# Reshaping a minibinder for a MORN repeat protein

We start with an 80-residue helical minibinder lying across the strands and loops of its target, a MORN repeat variant from Bacteroidota. Every structure and binding outcome here is computed rather than measured.

Target sequence: MINKDIELRLEDIDDRLFTKNDRNGYAVYFLDQNLTEPFTGEIYVKFNDAIESEAEYKNGYKNGIEHIYNSEGNLEQTNENRGNVIFGISKEYDEDGNTVIASIVYNNDYLRSVESVDNKIQEIKAYDDKFGESLPEYIQKLLKLSDEEVFNYEFKINNPYLNYKD

Starting design: DREAERLLAEFRTIGDAIRAKVAEEVLDSGDADEIDLDELPLSESQKEAVRELMENYPDELREEVREFLEKYKERQAKKQ

Predicted complex (target, then binder):
Amino acid sequence: MINKDIELRLEDIDDRLFTKNDRNGYAVYFLDQNLTEPFTGEIYVKFNDAIESEAEYKNGYKNGIEHIYNSEGNLEQTNENRGNVIFGISKEYDEDGNTVIASIVYNNDYLRSVESVDNKIQEIKAYDDKFGESLPEYIQKLLKLSDEEVFNYEFKINNPYLNYKD
Amino acid sequence: DREAERLLAEFRTIGDAIRAKVAEEVLDSGDADEIDLDELPLSESQKEAVRELMENYPDELREEVREFLEKYKERQAKKQ
Repeated sequence: MINKDIELRLEDIDDRLFTKNDRNGYAVYFLDQNLTEPFTGEIYVKFNDAIESEAEYKNGYKNGIEHIYNSEGNLEQTNENRGNVIFGISKEYDEDGNTVIASIVYNNDYLRSVESVDNKIQEIKAYDDKFGESLPEYIQKLLKLSDEEVFNYEFKINNPYLNYKD
Repeated sequence: DREAERLLAEFRTIGDAIRAKVAEEVLDSGDADEIDLDELPLSESQKEAVRELMENYPDELREEVREFLEKYKERQAKKQ
């Protein structure tokens, strides 16, 4: 569970859920067969009786925090999503739960990444300015963070920067 | 391998329906890595991850796509 204040949390195969694919192959979830009542809440995916992933959804689209677990049940990745794509910070973890990589991601494009090597936080991918001033405010703010601030970023429930344009 | 794990994490960001198409082409390629990624709705990072995995970690990619397709087909069957 990601957000304790949500009212609805369903497994992806729950028979109350109906889907269509968006143009990029991601599911958009609804509570009715006619696809008129979009889902808001959390959806989780199980494999072999263990949670493989869980994510927040708003108006049918993945929006907010996503957790991905490995086959041993350990948290492998946390992502911020907006409109079914990674938007914001993505973190990858080792088997002990320690952050090993943190990235700034714009619509599934990894713009900047930092890692911990020998107890030093260092940039392993630098942003090359290919989007210039066209980046959303949140991504621009994240790109100004230091390596340590990116690496130590704390995910927030209901982050207003992740609100999909209504 | 840490690089392979990072590339697989980026591969897993591909949407399930498109990832299934990529996965099937990976398994159908005998000796060839000829998947036209530019025809698919993928980010540049997603395309780079597939290319790097095919060039440098082909066994890891093939195992990943076999596991994914098994789960994907099972989940499609359960929706009925």

On the binder's first helix, Arg2 and Arg12 form salt bridges with target Glu115 and Glu76, while Thr13 rests on target Ile86. Binder residues 43–46, entering the third helix, hydrogen-bond to target Asn108, Asp109, Tyr110 and Tyr26. On the fourth helix, Lys71 and Arg75 pair with target Glu52 and Asp12.

Replacements are always in the binder, and each design modifies the parent, the best design so far.

## Design 1

Would Ser43→Val with Arg75→Val bind less well than the parent?

Result: Yes, it is predicted to bind less well. Val43 cannot keep serine's hydrogen bond to the backbone of target Asn108, and neighbouring backbone bonds to target Asp109 disappear. Val75 gives up the salt bridge to target Asp12. Either polar loss could be responsible.

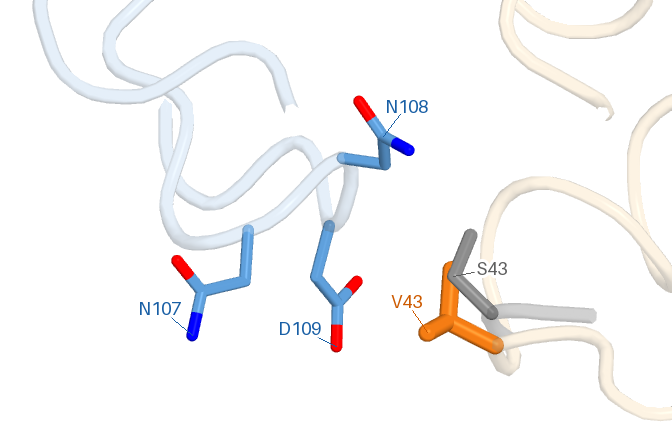
Ser43→Val near target Asn108 and Asp109, with the old side chain gray, the new one orange and target residues blue. Each close-up shows one of several predicted models, with close polar atoms joined by dashes; only those that persist from model to model count as bonds in the text.

## Design 2

Assume we introduce Ile14→Gln and Lys71→Phe. Is binding predicted to drop?

Result: Yes, sharply. The binder can no longer be placed reliably, so its new contacts are unknown. In the parent, Ile14 only grazes target Tyr26, whereas Lys71 offers target Glu52 a charge that phenylalanine lacks, which may contribute.

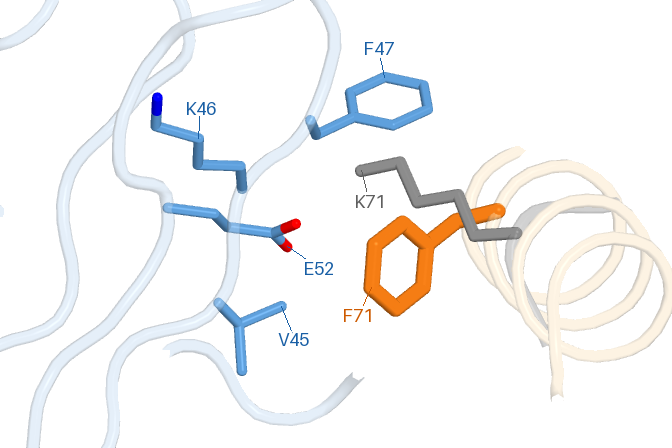
Lys71→Phe near target Phe47 and Glu52.

## Design 3

Do Arg6→Leu and Arg75→Met undermine what the parent does well?

Result: Yes, predicted binding suffers greatly. Leu6, on the first helix, extends its packing from target Ile101 to Tyr110, Ser113 and Lys125. However, Met75 cannot pair with target Asp12, and binder Glu5 approaches the like-charged target Glu92. These electrostatic costs may outweigh the packing.

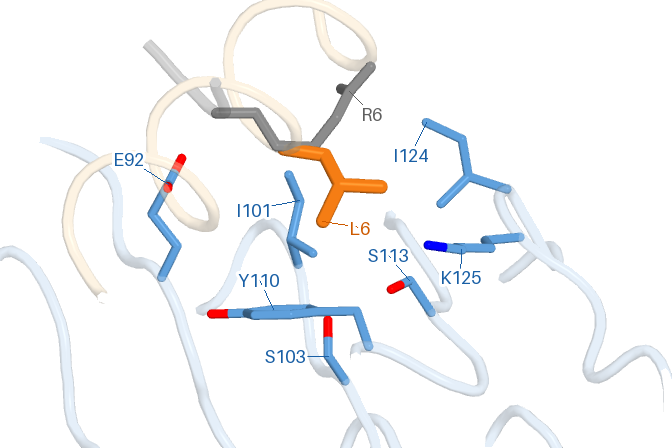
Arg6→Leu near target Ile101, Tyr110, Ser113 and Lys125.

## Design 4

Can you tell whether Gln46→Val with Glu74→Met binds less or more avidly?

Result: Far less avidly, by prediction. Met74 settles against target Phe47, but Val46 loses glutamine's hydrogen bond to target Tyr26, and binder Ser43 releases target Asn108. Added nonpolar contact apparently cannot make up for the disturbed polar network.

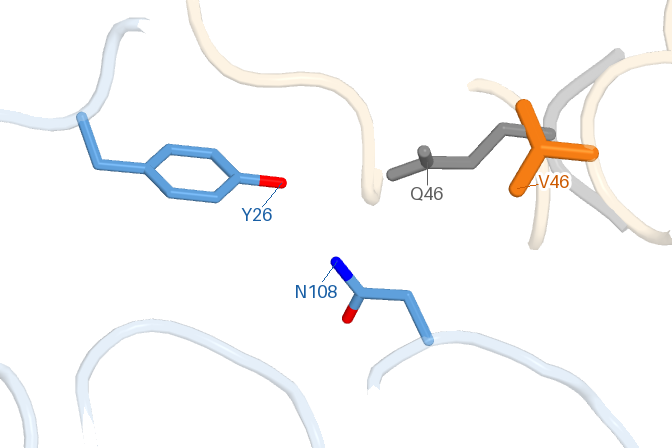
Gln46→Val near target Tyr26 and Asn108.

## Design 5

Would Ser43→Asn with Glu74→Asn bind less well than the parent?

Result: Yes, modelled binding is weaker. Although polar, Asn43 does not reproduce serine's bond to target Asn108, and position 74 loses its faint contact with target Phe47. Size may matter as much as polarity at position 43.

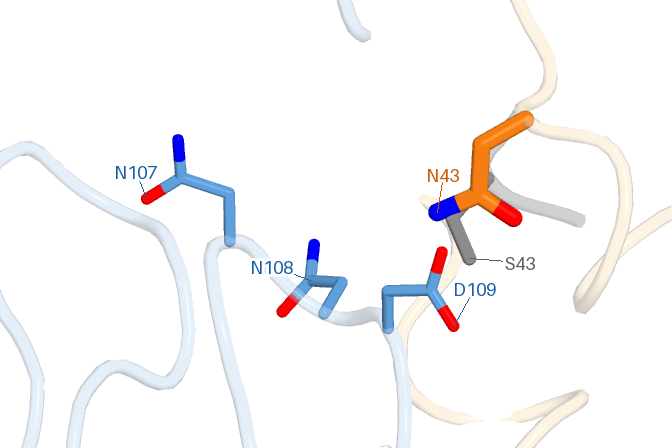
Ser43→Asn near target Asn107, Asn108 and Asp109.

## Design 6

Suppose we make Gly15→Ser and Ser45→His. Is binding predicted to fall?

Result: Yes, it is. Loop residue Ser15 gains a hydrogen bond to the backbone of target Asn24, but His45 forfeits the bonds to target Asp109 and Tyr110. The ring may be too bulky for serine's place.

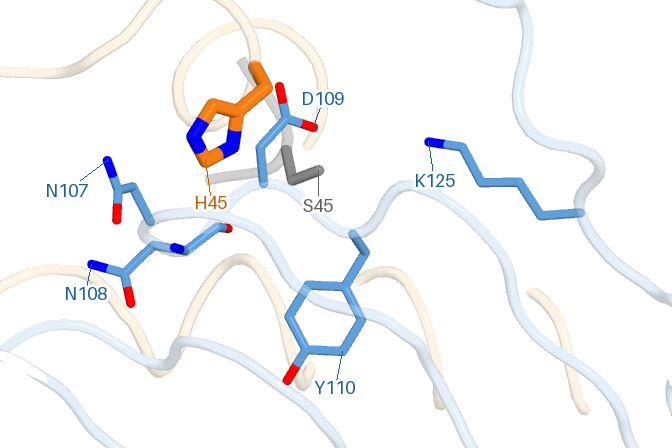
Ser45→His near target Asn108, Asp109 and Tyr110.

## Design 7

Do Ile18→His and Ser43→Tyr undermine the parent's hold?

Result: Yes, the predicted hold is much weaker. His18, on the second helix, bonds to the target backbone at Arg23 and Gly25, while Tyr43 leaves target Asn108 for Asn24. The first helix loses packing on target Ile86, Ile101 and Tyr110, suggesting that the new bonds come at the expense of overall fit.

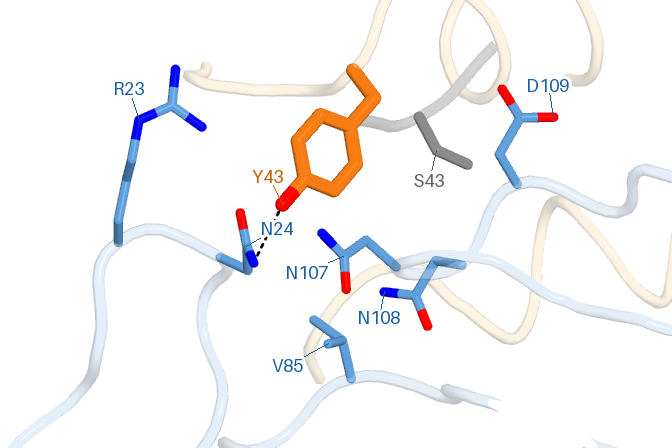
Ser43→Tyr near target Asn24 and Asn108.

## Design 8

Would you expect Glu44→His with Lys71→Arg to bind less or more avidly?

Result: More avidly, by prediction, and this becomes the parent. His44 keeps the backbone bond to target Asp109 while removing a negative charge beside it, and binder Ser43 gains a bond to that aspartate. Arg71 retains the bridge to target Glu52 and adds a bond to the backbone of target Lys46. Either replacement could help, despite binder Arg12 losing its bridge.

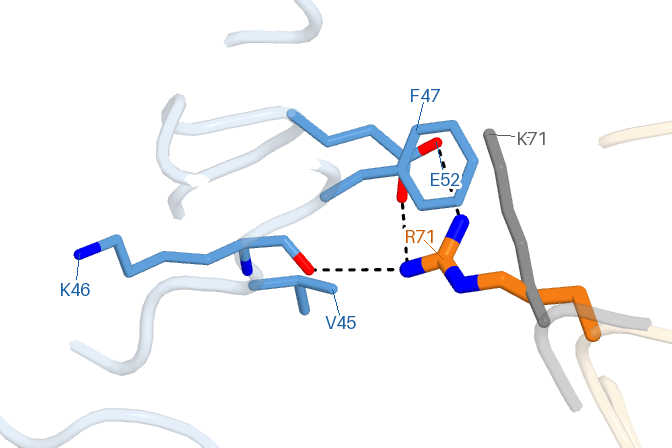
Lys71→Arg near target Lys46, Phe47 and Glu52.

## Design 9

Would Ala9→Arg with Gly15→Ala bind less well than the parent?

Result: No, it is predicted to bind better, and both replacements carry forward. From the first helix, Arg9 forms a salt bridge with target Glu92, which alanine hardly reaches. Ala15 sets its methyl group against target Gly25 and Tyr26. Together these seem to outweigh the backbone bonds lost between binder residues 16–17 and target Gly25.

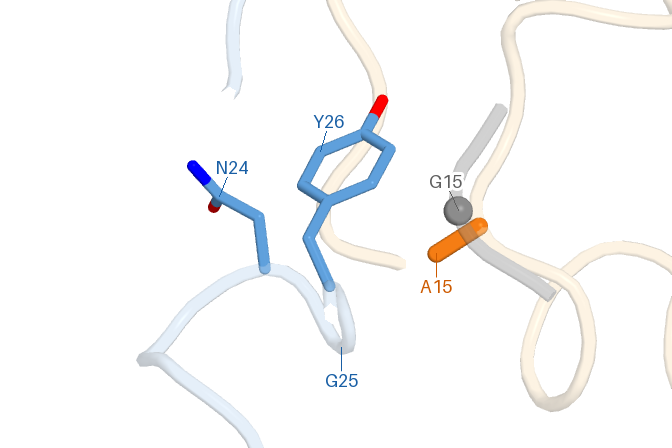
Gly15→Ala near target Gly25 and Tyr26.

## Design 10

Assume we introduce Glu10→Asp and Ser45→Phe. Is binding predicted to drop?

Result: Yes, steeply. The shorter Asp10 only brushes target Tyr110, Phe45 loses the hydrogen bonds to target Asp109 and Tyr110, and the binder shifts. As with histidine, crowding at position 45 is plausible.

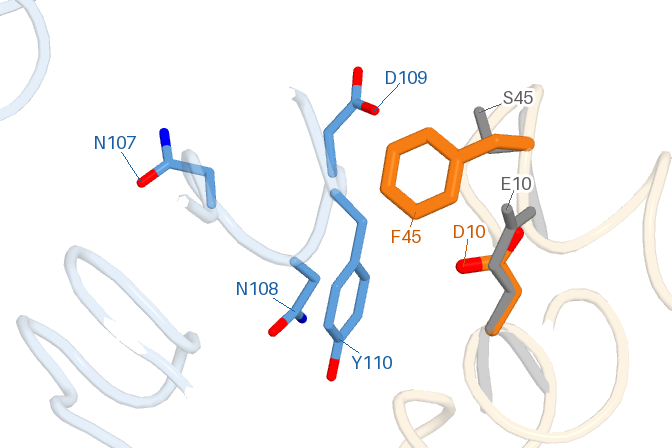
Ser45→Phe and Glu10→Asp near target Asp109 and Tyr110, with the parent overlaid on the new pose.

## Design 11

Do Arg2→Glu and Ser43→Asn undermine what the parent does well?

Result: Yes, computed binding falls a long way. Glu2 puts a negative charge beside target Glu115, probably turning attraction into repulsion. Asn43 loses serine's bonds to target Asn108 and Asp109, so two patches are disturbed together.

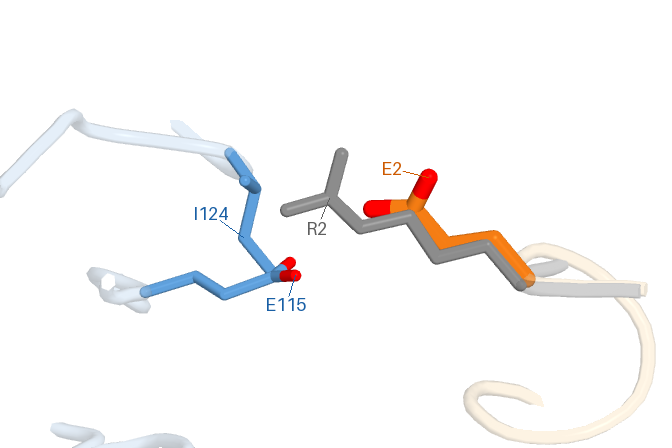
Arg2→Glu near target Glu115, with the parent overlaid on the new pose.

## Design 12

Can you say whether Ala15→Asp with Ser45→Ala binds less or more avidly?

Result: Far less avidly, by prediction. No dependable pose emerges, so we can only reason from the parent. Aspartate brings charge where alanine fits against target Gly25 and Tyr26, and Ala45 lacks the hydroxyl that bonds to the backbone of target Tyr110.

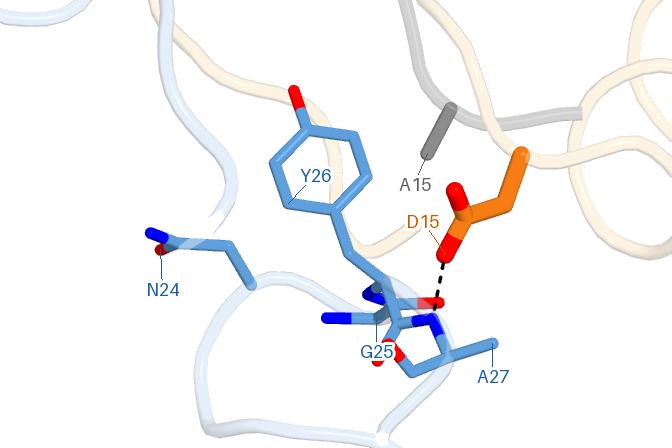
Ala15→Asp near target Gly25 and Tyr26.

## Design 13

Would Thr13→Val with His44→Tyr bind less well than the parent?

Result: Yes, weaker binding is predicted. Val13 still touches target Ile86, and the two positions keep their backbone bonds to target Tyr26 and Asp109. The contacts do not explain this decline.

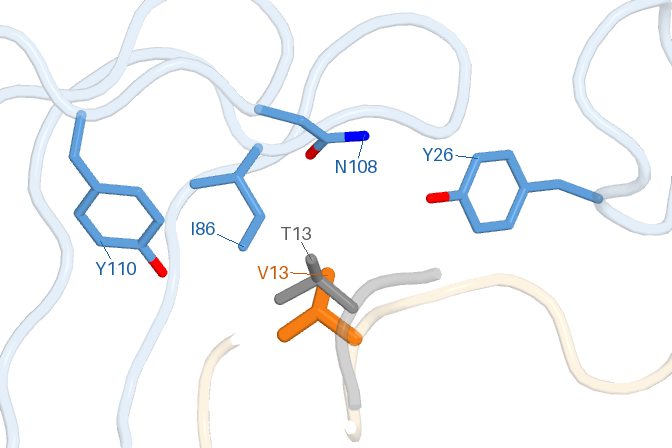
Thr13→Val near target Tyr26 and Ile86.

## Design 14

Suppose we make Glu10→Ile and Glu25→Gln. Is binding predicted to fall?

Result: No, it is predicted to rise, and both replacements stay. Ile10 lies against target Tyr110 as glutamate does, though a nonpolar side chain may suit the ring better. Binder Arg9 gains contact with target Gln77. Position 25, on the second helix, has no lasting contact before or after, but shedding negative charge could help near this acidic target.

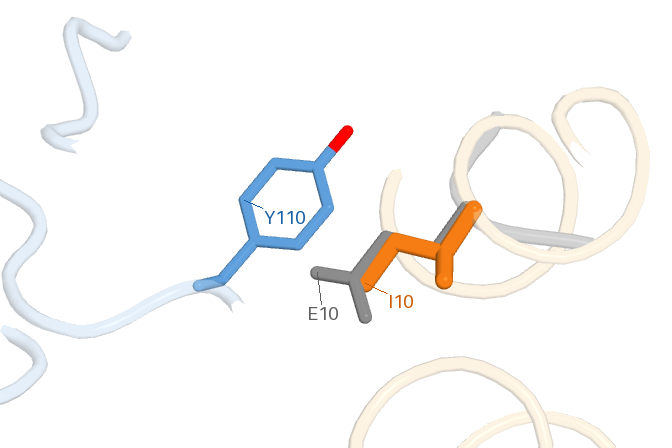
Glu10→Ile near target Tyr110.

## Design 15

Do Arg2→His and Ala15→Gln undermine the parent's hold?

Result: Yes, the modelled loss is large. His2 gives up the bridge to target Glu115 and the bond to the backbone of target Ser116. Gln15, perhaps too long, keeps contact with target Tyr26 but loses Gly25. Binder Arg9 also parts from target Glu76 and Gln77.

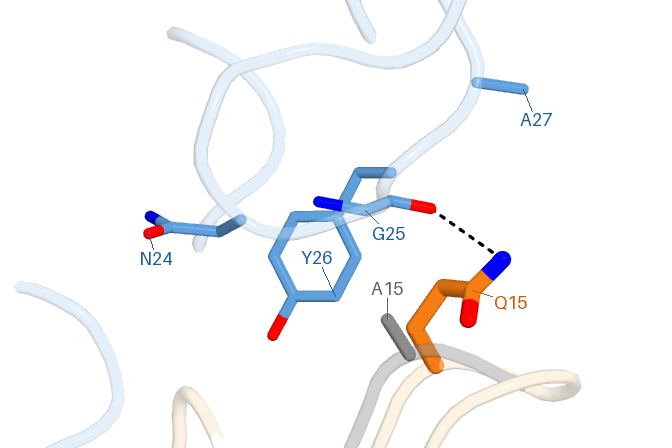
Ala15→Gln near target Gly25 and Tyr26.

## Design 16

Would you expect Thr13→Ile with Pro41→Asn to bind less or more avidly?

Result: Less avidly, by prediction. Ile13 preserves threonine's contacts, and loop residue Asn41 adds hydrogen bonds to target Arg23 and Asn24, so the contacts offer no explanation. Losing threonine's hydroxyl or proline's rigidity might matter.

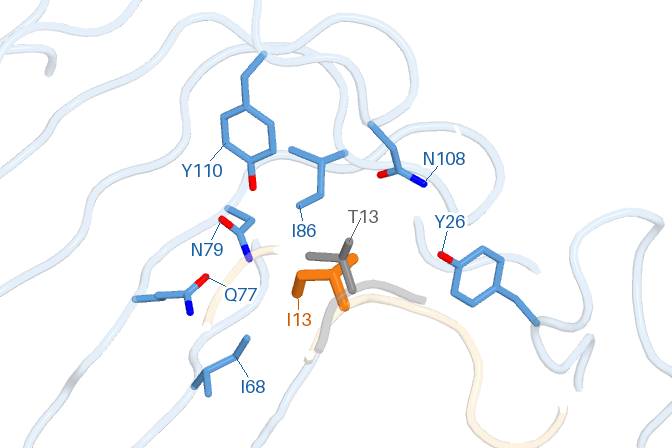
Thr13→Ile near target Tyr26 and Ile86.

## What this target wants

Design 14 is the best overall, with a confidently modelled interface and far better predicted binding than the start. It carries Ala9→Arg, Glu10→Ile, Gly15→Ala, Glu25→Gln, Glu44→His and Lys71→Arg.

Final design: DREAERLLRIFRTIADAIRAKVAEQVLDSGDADEIDLDELPLSHSQKEAVRELMENYPDELREEVREFLERYKERQAKKQ

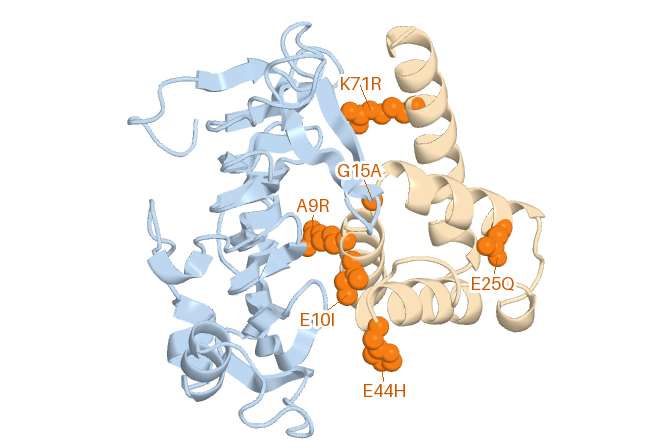
The final complex, with the target pale blue, the binder pale orange and side chains that differ from the start as orange spheres.

Because replacements come in pairs, each position's preference is an inference. The predictions favor arginines facing the target's acids: binder position 2 with Glu115, 9 with Glu76 and Glu92, 71 with Glu52, and 75 with Asp12. They also favor modest packing, with binder Ile10 on target Tyr110, Thr13 on target Ile86, and a small Ala15 against target Gly25 and Tyr26.

Along target residues 108–110, they favor small hydrogen-bonding serines at binder positions 43 and 45, with histidine between them and Gln46 reaching target Tyr26. They argue against enlarging those serines, putting long or charged side chains at 15, making 13 purely nonpolar, or trading established salt bridges and hydrogen bonds for extra packing.